Reshaping a nanobody against a polyketide synthase thioesterase domain

A methionine on a helix, with leucines from the starting nanobody resting against it, marks this site on the target, a polyketide synthase thioesterase domain-containing protein.

Target sequence: MNSTWFRRFTTGAGNGPRLVCFPHAGGSATAYVQLARTLPADFDVLSVQYPGRQDRYREAPFTDLAPLVEAVAEELADVLAAEPGRPYALFGHSMGALVAYETARLLARGELPGPQRLFLSGRGAPLPGAGGHDGLYEDDDVLAEVRRLGGTDQAMLDNPEVLEMVLPALRADYGALATYRWREGEPLTAAVTVLVGDCDPMVSVQEAQTWREHTSGEFALKVFSGGHFYLVDHVGQVAAAVTEGLLAGSASS

Starting nanobody: EVQLVESGGRLVRTGGSLRLSCAASGFTFDFDAMGWFRQAPGKEREVVAAIAGYGNPTWHADFVKGRFTISRDNAKNTVYLQMNSLKPEDTAVYYCAAIYGWLGLKAEKFEYWGQGTQVTVSS

Folding the sequences together gives this model.
Amino acid sequence: MNSTWFRRFTTGAGNGPRLVCFPHAGGSATAYVQLARTLPADFDVLSVQYPGRQDRYREAPFTDLAPLVEAVAEELADVLAAEPGRPYALFGHSMGALVAYETARLLARGELPGPQRLFLSGRGAPLPGAGGHDGLYEDDDVLAEVRRLGGTDQAMLDNPEVLEMVLPALRADYGALATYRWREGEPLTAAVTVLVGDCDPMVSVQEAQTWREHTSGEFALKVFSGGHFYLVDHVGQVAAAVTEGLLAGSASS
Amino acid sequence: EVQLVESGGRLVRTGGSLRLSCAASGFTFDFDAMGWFRQAPGKEREVVAAIAGYGNPTWHADFVKGRFTISRDNAKNTVYLQMNSLKPEDTAVYYCAAIYGWLGLKAEKFEYWGQGTQVTVSS
């Protein structure tokens, strides 16, 4: 059960809850290092390492969301089964919010306990029949989107050698998002906390609130100043929201 | 605790060569990027070269292109800067830096820094 799918960032294995973090499109597990270092030391913080990144650079990235979700859910189920009584939550940003959501839906169909809470950052909920379109993002469209979101240094995007390494994963991730089709089903029973930047060009606060329809559990919304990558500038406040949500689920209402 | 330790800085003559090393320790998994920055007296810290995680793509500033080469030994967790055809204007403190999260070349984006190693190029 030594999995290449997860990176553990905690310096000590405490008795606190587990948080499993899902990176954005083109991102890697290390997107969550600062959040992990800011969370309480007894939390067990894992981040997903998708194929095509860092130590998995030579693996082909997934080009469709469903097989990616199936692979993550299978590997996560093994991790959960090793400590079946330990409460856990999922945190996802952008594409990672969608992957975390679909992973929770898939786990709900099995025998293992579901997450107590999902933290869904930087996007709105999928709509019935929405999410797919017939076109795929071209390289220029993907790079324009990455530049528009402001998460990556322009000088790195202008380097052909860097592009050769990162572009396959970026293209695959955006392609998976473009072809994703939400299949209707029961709402989750897990609590949901939605996090969003107030100037995010990808999602309005109103669109972020659409996640309310995807859970029968508690729903909360946290709004931060900033754009699509607001969480980089607010790591302390994000950690506080995660801590609040995880401790509320373990003790009282 | 993450530590970056530079070594190899010294006095060299114009036209000479020098190799800097940066040994990284205390990390739980490889950085997304490592790089060399330099700072001359009275000047801002500037990027010299960078290498992406797992050692393949590299970037070099135009003012060092053809003269300096960044490389990495993954087995030793060490990044190198080979400096050839040195000029007096290369005189600076050279810093190793590393970052998680995304590839970036701006100094303010790098989280981890060494203490620096002095390179002095005599005319």

All structures and changes in binding described here are computed, and none has been measured. Residues are numbered sequentially along each chain, not by an antibody scheme. Each design makes swaps in the template, the best nanobody so far, beginning with the starting sequence.

Q: What is the effect of Thr58Ile/Leu103Met on binding?

A: Negative, by prediction. In the template, the backbone of CDR2 Thr58 hydrogen-bonds to target Asn159, and CDR3 Leu103 rests against target Met156. The design cannot be placed reliably on the target, so its contacts offer no explanation, and neither swap can be singled out.

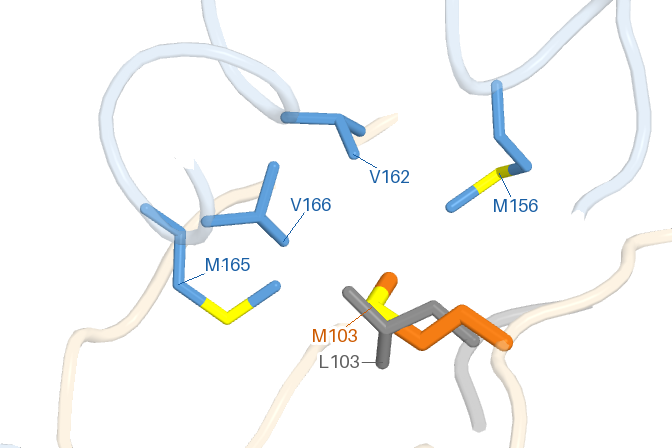
Leu103Met, with the old side chain in gray, the new one in orange, and target Met156, Val162, Met165 and Val166 in blue. Each close-up shows one of several predicted models, with close polar atoms joined by dashes; a bond that most other predictions lack is treated as absent in the text.

Q: If the Trp59Tyr design were built, would it beat the template?

A: Probably not; it is predicted to fall short. Trp59 in CDR2 only grazes target Asn159, yet the tyrosine design has no dependable binding position. The larger ring may support the loop, but the contacts do not explain the loss.

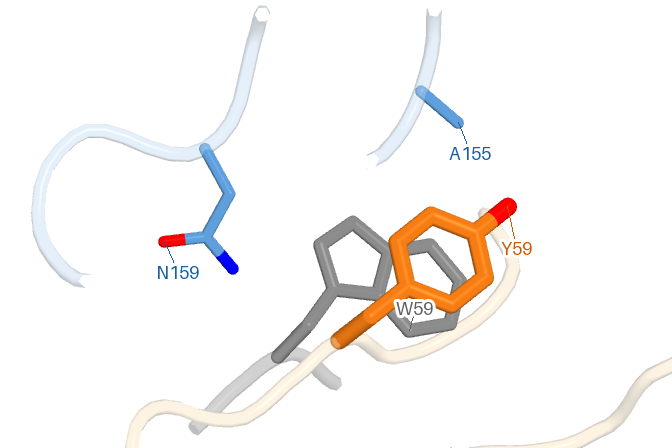
Trp59Tyr beside target Ala155 and Asn159.

Q: Is the Phe29Tyr/Gly53Ser design a weaker or stronger partner?

A: Apparently neither, as modelled, so the template stays. Phe29 in CDR1 lies against target Arg7, Phe9, Thr30 and Val33. Tyrosine keeps Arg7 and Phe9, gives up the helix residues Thr30 and Val33, and adds contact with target Arg8, including a hydrogen bond to its backbone. The gains and losses may cancel. Binder position 53 makes no lasting contact as glycine or serine.

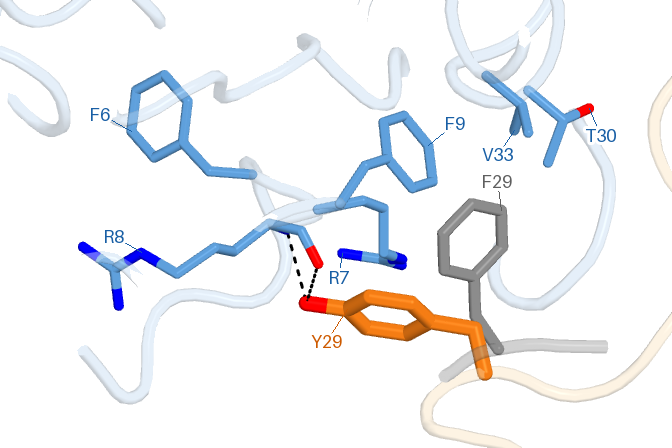
Phe29Tyr with target Arg7, Arg8, Phe9, Thr30 and Val33.

Q: Does Leu103Thr/Glu111Tyr strengthen or weaken the complex?

A: It weakens the predicted complex. In the template's CDR3, Leu103 meets target Met156, while Glu111 touches and hydrogen-bonds to target Gln34. The new contacts are uncertain. A small polar threonine may cover methionine poorly, or tyrosine may crowd the glutamine.

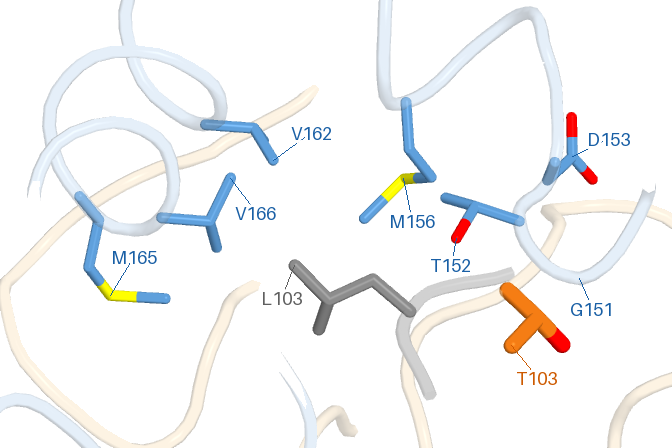
Leu103Thr, overlaid on the template's pose, near target Asp153, Met156, Val162 and Met165.

Q: Is the Trp59Gln/Gly104Met/Leu105Lys design worse at binding than the template?

A: Yes, it is computed to be worse. Binder Trp59 and Gly104 only brush target Asn159 and Asp153, respectively. Binder Leu105 presses on target Asp153 and Met156, with a hydrogen bond from its backbone to the aspartate. Losing that leucine could matter, but the swaps come together and give no trustworthy arrangement to inspect.

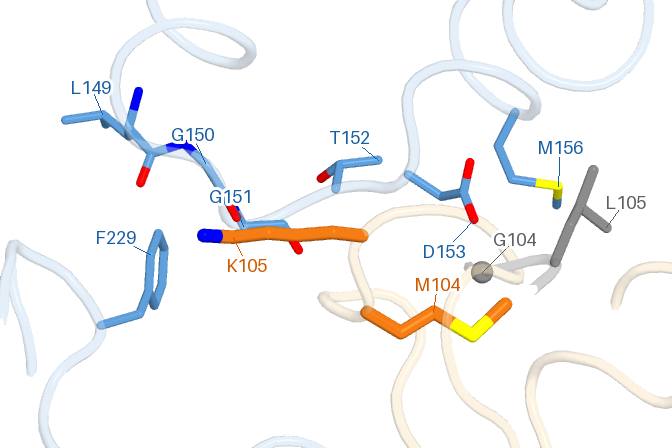
Leu105Lys and Gly104Met, overlaid on the template's pose, near target Gly150, Gly151, Asp153 and Met156.

Q: How does the Asp30Tyr design compare with the template in affinity?

A: The predictions match closely, and the swap is not kept. Asp30 in CDR1 skims target Thr30 and Gln54, whereas tyrosine finds no steady partner. Elsewhere, binder Tyr54 gains contact with target Met165. The side chain at position 30 seems to contribute little directly.

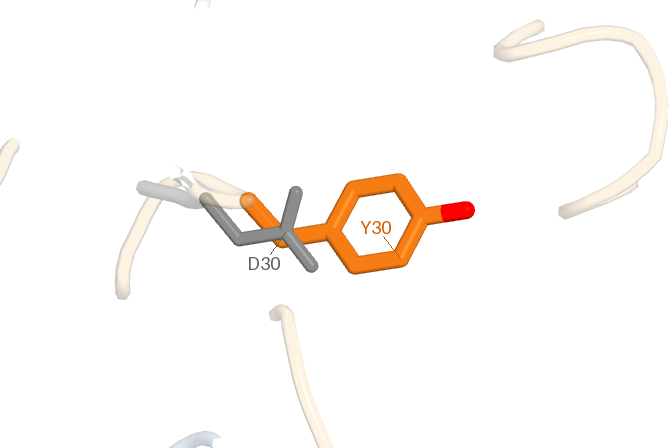
Asp30Tyr, with no target residue near enough to draw.

Q: What does Tyr54Asn/Asn56Phe/Trp102Asn mean for binding?

A: Negative, the prediction says. CDR2 Tyr54 lies against target Gln54 and Asp55, CDR3 Trp102 covers target Gly151, and binder Asn56 has no regular contact. Where the design would sit is unclear. Trading broad rings for small amides plausibly costs packing, though no swap is tested alone.

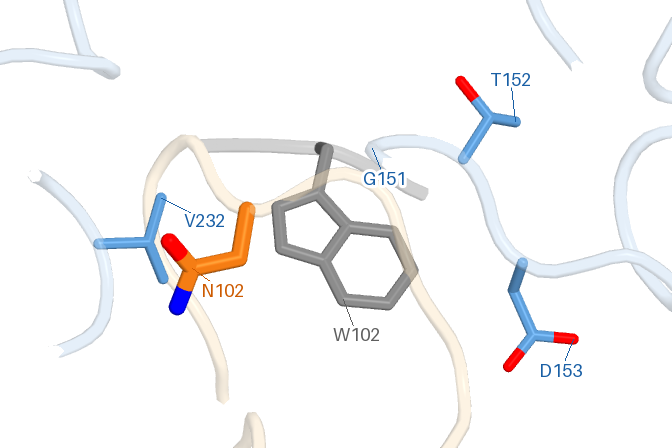
Trp102Asn with target Gly151, Thr152, Asp153 and Val232.

Q: Would the Phe29Met/Asp32Glu/Gly101Ala design, once built, outdo the template?

A: Probably not; weaker binding is expected. The swaps remove the binder's ring beside target Arg7 and Phe9, lengthen the aspartate that hydrogen-bonds to target Thr30 and Gln54, and add a methyl where Gly101 grazes target Thr30 and Ala31. Any of these might disturb the fit, and the modelled complex is too uncertain to say which.

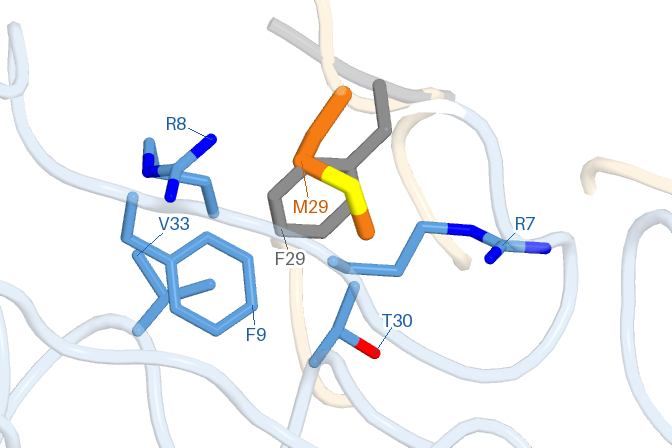
Phe29Met with target Arg7, Arg8, Phe9, Thr30 and Val33.

Q: Does Leu105Val make a weaker or stronger partner for the target?

A: Weaker, it appears from the prediction. This isolates the binder leucine that contacts target Asp153 and Met156. Valine's contacts cannot be assigned with confidence, but it is shorter and branches nearer the backbone, so it may lose reach or strain the loop.

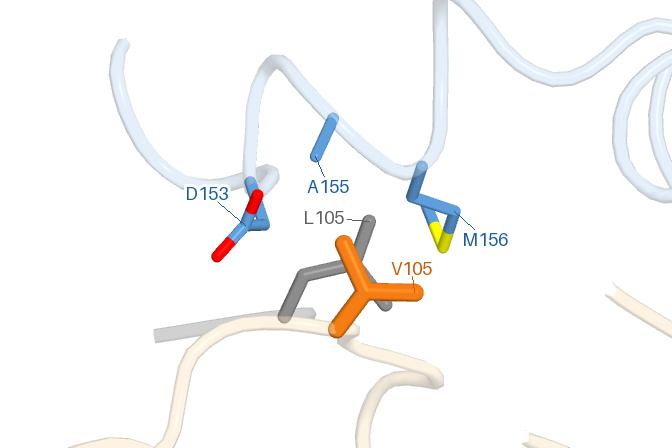
Leu105Val beside target Asp153, Ala155 and Met156.

Q: Does Ala52Leu/Gly55Arg strengthen or weaken the complex?

A: It greatly strengthens the predicted complex, and this design becomes the template. In CDR2, Ala52 scarcely reaches target Met165, and Gly55 has no steady contact. Leu52 now meets target Met156, Val162 and Met165, a nonpolar patch suited to leucine. Arg55 lies against target Tyr57 and Met165, and its flat, charged end is generally a good partner for aromatic rings. Filling unused space probably explains the gain, though each swap's share is unknown.

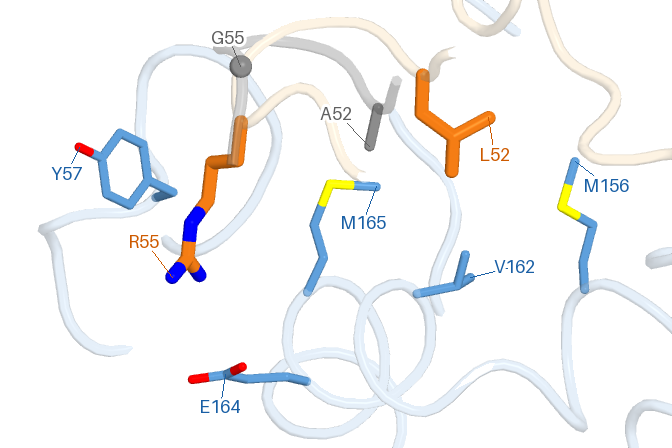
Ala52Leu and Gly55Arg with target Tyr57, Met156, Val162 and Met165.

Q: Is the Glu111Asp design a worse binder than the template?

A: No, it is predicted to be better and becomes the template. Both acids touch and hydrogen-bond to target Gln34, while binder Leu103 loses a backbone hydrogen bond with target Asp153. These contacts do not explain the gain. Perhaps the shorter side chain gives up less freedom in making the same bond.

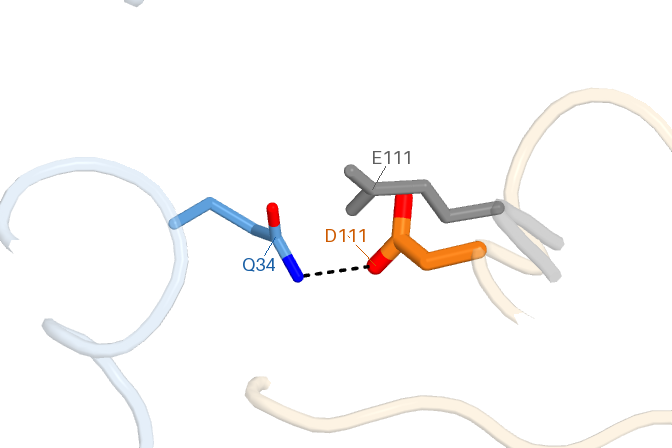
Glu111Asp beside target Gln34.

Q: Where does the Asp30Pro design stand against the template in affinity?

A: It falls far short in the prediction. Binder Asp30 only brushes target Thr30, and proline makes no lasting contact. Over in CDR3, Tyr112 loses its hydrogen bond and packing with target Arg37, although Leu103 regains its backbone bond with target Asp153. Since tyrosine is tolerated at position 30 in the starting nanobody, proline's backbone constraint is a likelier cause than the lost charge.

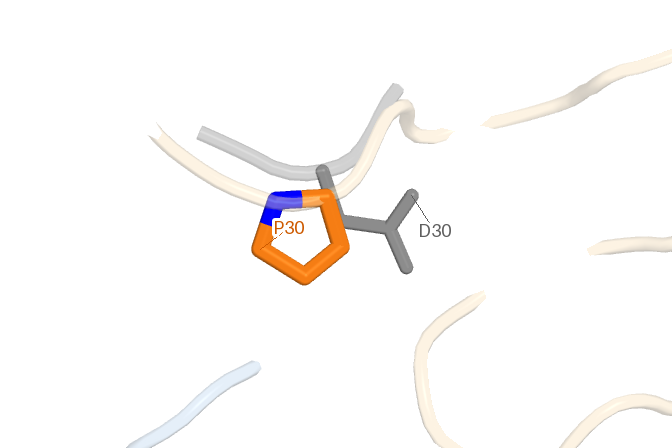
Asp30Pro, with no target residue close enough to show.

Q: What is the effect of Phe29Gln/Leu105Asn on binding?

A: Strongly negative, as computed. In this template, Phe29 contacts target Arg7 and Phe9; glutamine keeps Phe9 but trades Arg7 for Thr30. Binder Asn105 still touches target Met156 but lacks leucine's backbone bond to target Asp153, which bonds with binder Leu103 instead. Polar amides may be poor replacements for nonpolar packing, at either position or both.

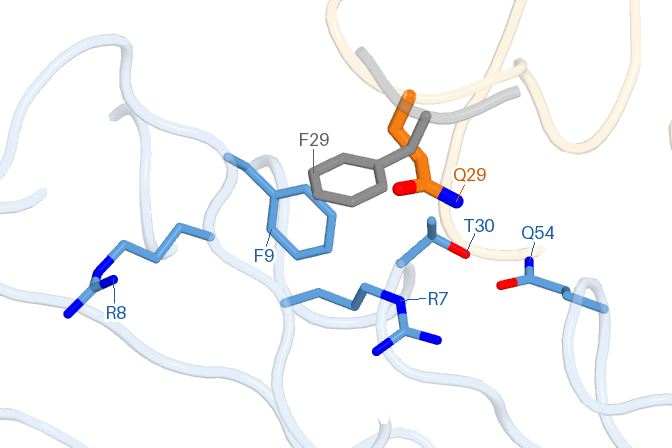
Phe29Gln with target Arg7, Arg8, Phe9, Thr30 and Gln54.

Q: Assuming the Phe29Tyr/Ala33Leu/Gly104Gln design were built, would it beat the template?

A: Most likely, yes, by prediction, and it becomes the template. Binder Tyr29 keeps target Arg7 and Phe9 and adds a hydrogen bond to the backbone of target Arg8. Binder Leu33 just reaches target Met156, where alanine has no steady contact. Binder Gly104 only grazes target Asp153, but Gln104 hydrogen-bonds to the backbones of target Gly150 and Gly151.

Elsewhere, binder Leu52 loses target Met156, and the backbone bond to target Asp153 passes from binder Leu105 to Leu103. The new side-chain bonds may drive the gain, but no swap is isolated, and Phe29Tyr also appears in an earlier neutral design.

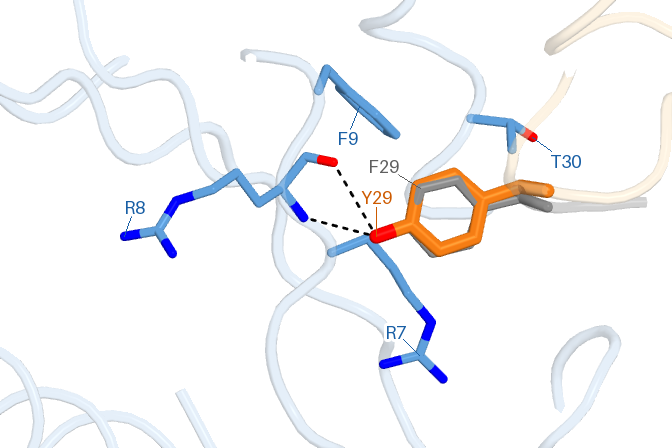
Phe29Tyr with target Arg7, Arg8, Phe9 and Thr30.

Q: Is the Pro57Phe design a weaker or stronger partner?

A: Weaker, the modelling suggests, so the template stays. Pro57 in CDR2 sits against target Glu161, Val162 and Met165. Phenylalanine loses Val162, as does binder Leu52. Binder Tyr29 gains contact with target Arg8, and the backbones of binder Gly101 and Leu105 bond to target Thr30 and Asp153, respectively, but this apparently does not compensate. The bulky ring may pry CDR2 away from the helix.

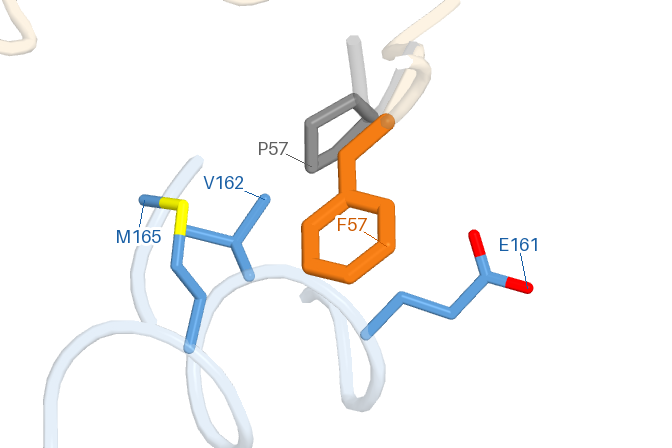
Pro57Phe with target Glu161, Val162 and Met165.

Q: Which design is best overall?

A: The one carrying Phe29Tyr/Ala33Leu/Ala52Leu/Gly55Arg/Gly104Gln/Glu111Asp. It is predicted to bind far better than the start, with a confidently modelled interface.

Its sequence: EVQLVESGGRLVRTGGSLRLSCAASGFTYDFDLMGWFRQAPGKEREVVAAILGYRNPTWHADFVKGRFTISRDNAKNTVYLQMNSLKPEDTAVYYCAAIYGWLQLKAEKFDYWGQGTQVTVSS

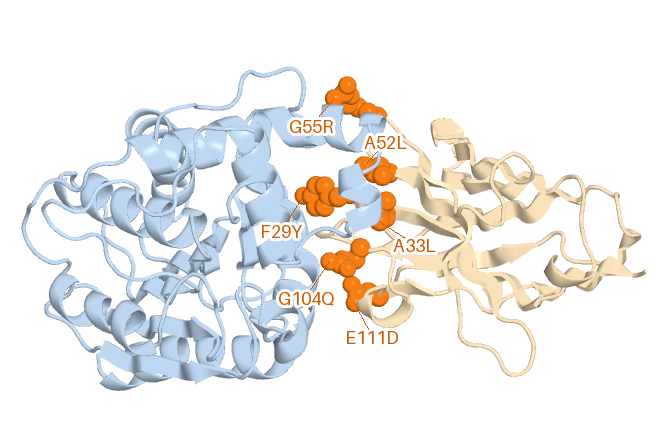
The whole final complex, with the target pale blue, the binder pale orange and the side chains that differ from the start as orange spheres.

Q: What does this target want from a binder?

A: The predictions favor close, largely nonpolar coverage of target Met156, Val162 and Met165. The binder supplies it with leucines at 52, 103 and 105, a compact Pro57, a broad Trp59, and a long Arg55 that also reaches target Tyr57. Around that patch, they favor an aromatic ring at binder position 29, short acids at 32 and 111 for hydrogen bonds, and possibly a glutamine at 104 to reach exposed target backbone. The best design also keeps the binder rings Tyr54, Tyr100, Trp102 and Tyr112, and has a salt bridge from binder Lys109 to target Asp233.

In the binder, the predictions argue against proline at 30, phenylalanine at 57, tyrosine at 59 and valine at 105. Less certainly, since those swaps come in groups, they disfavor replacing the interface's rings and leucines with polar side chains.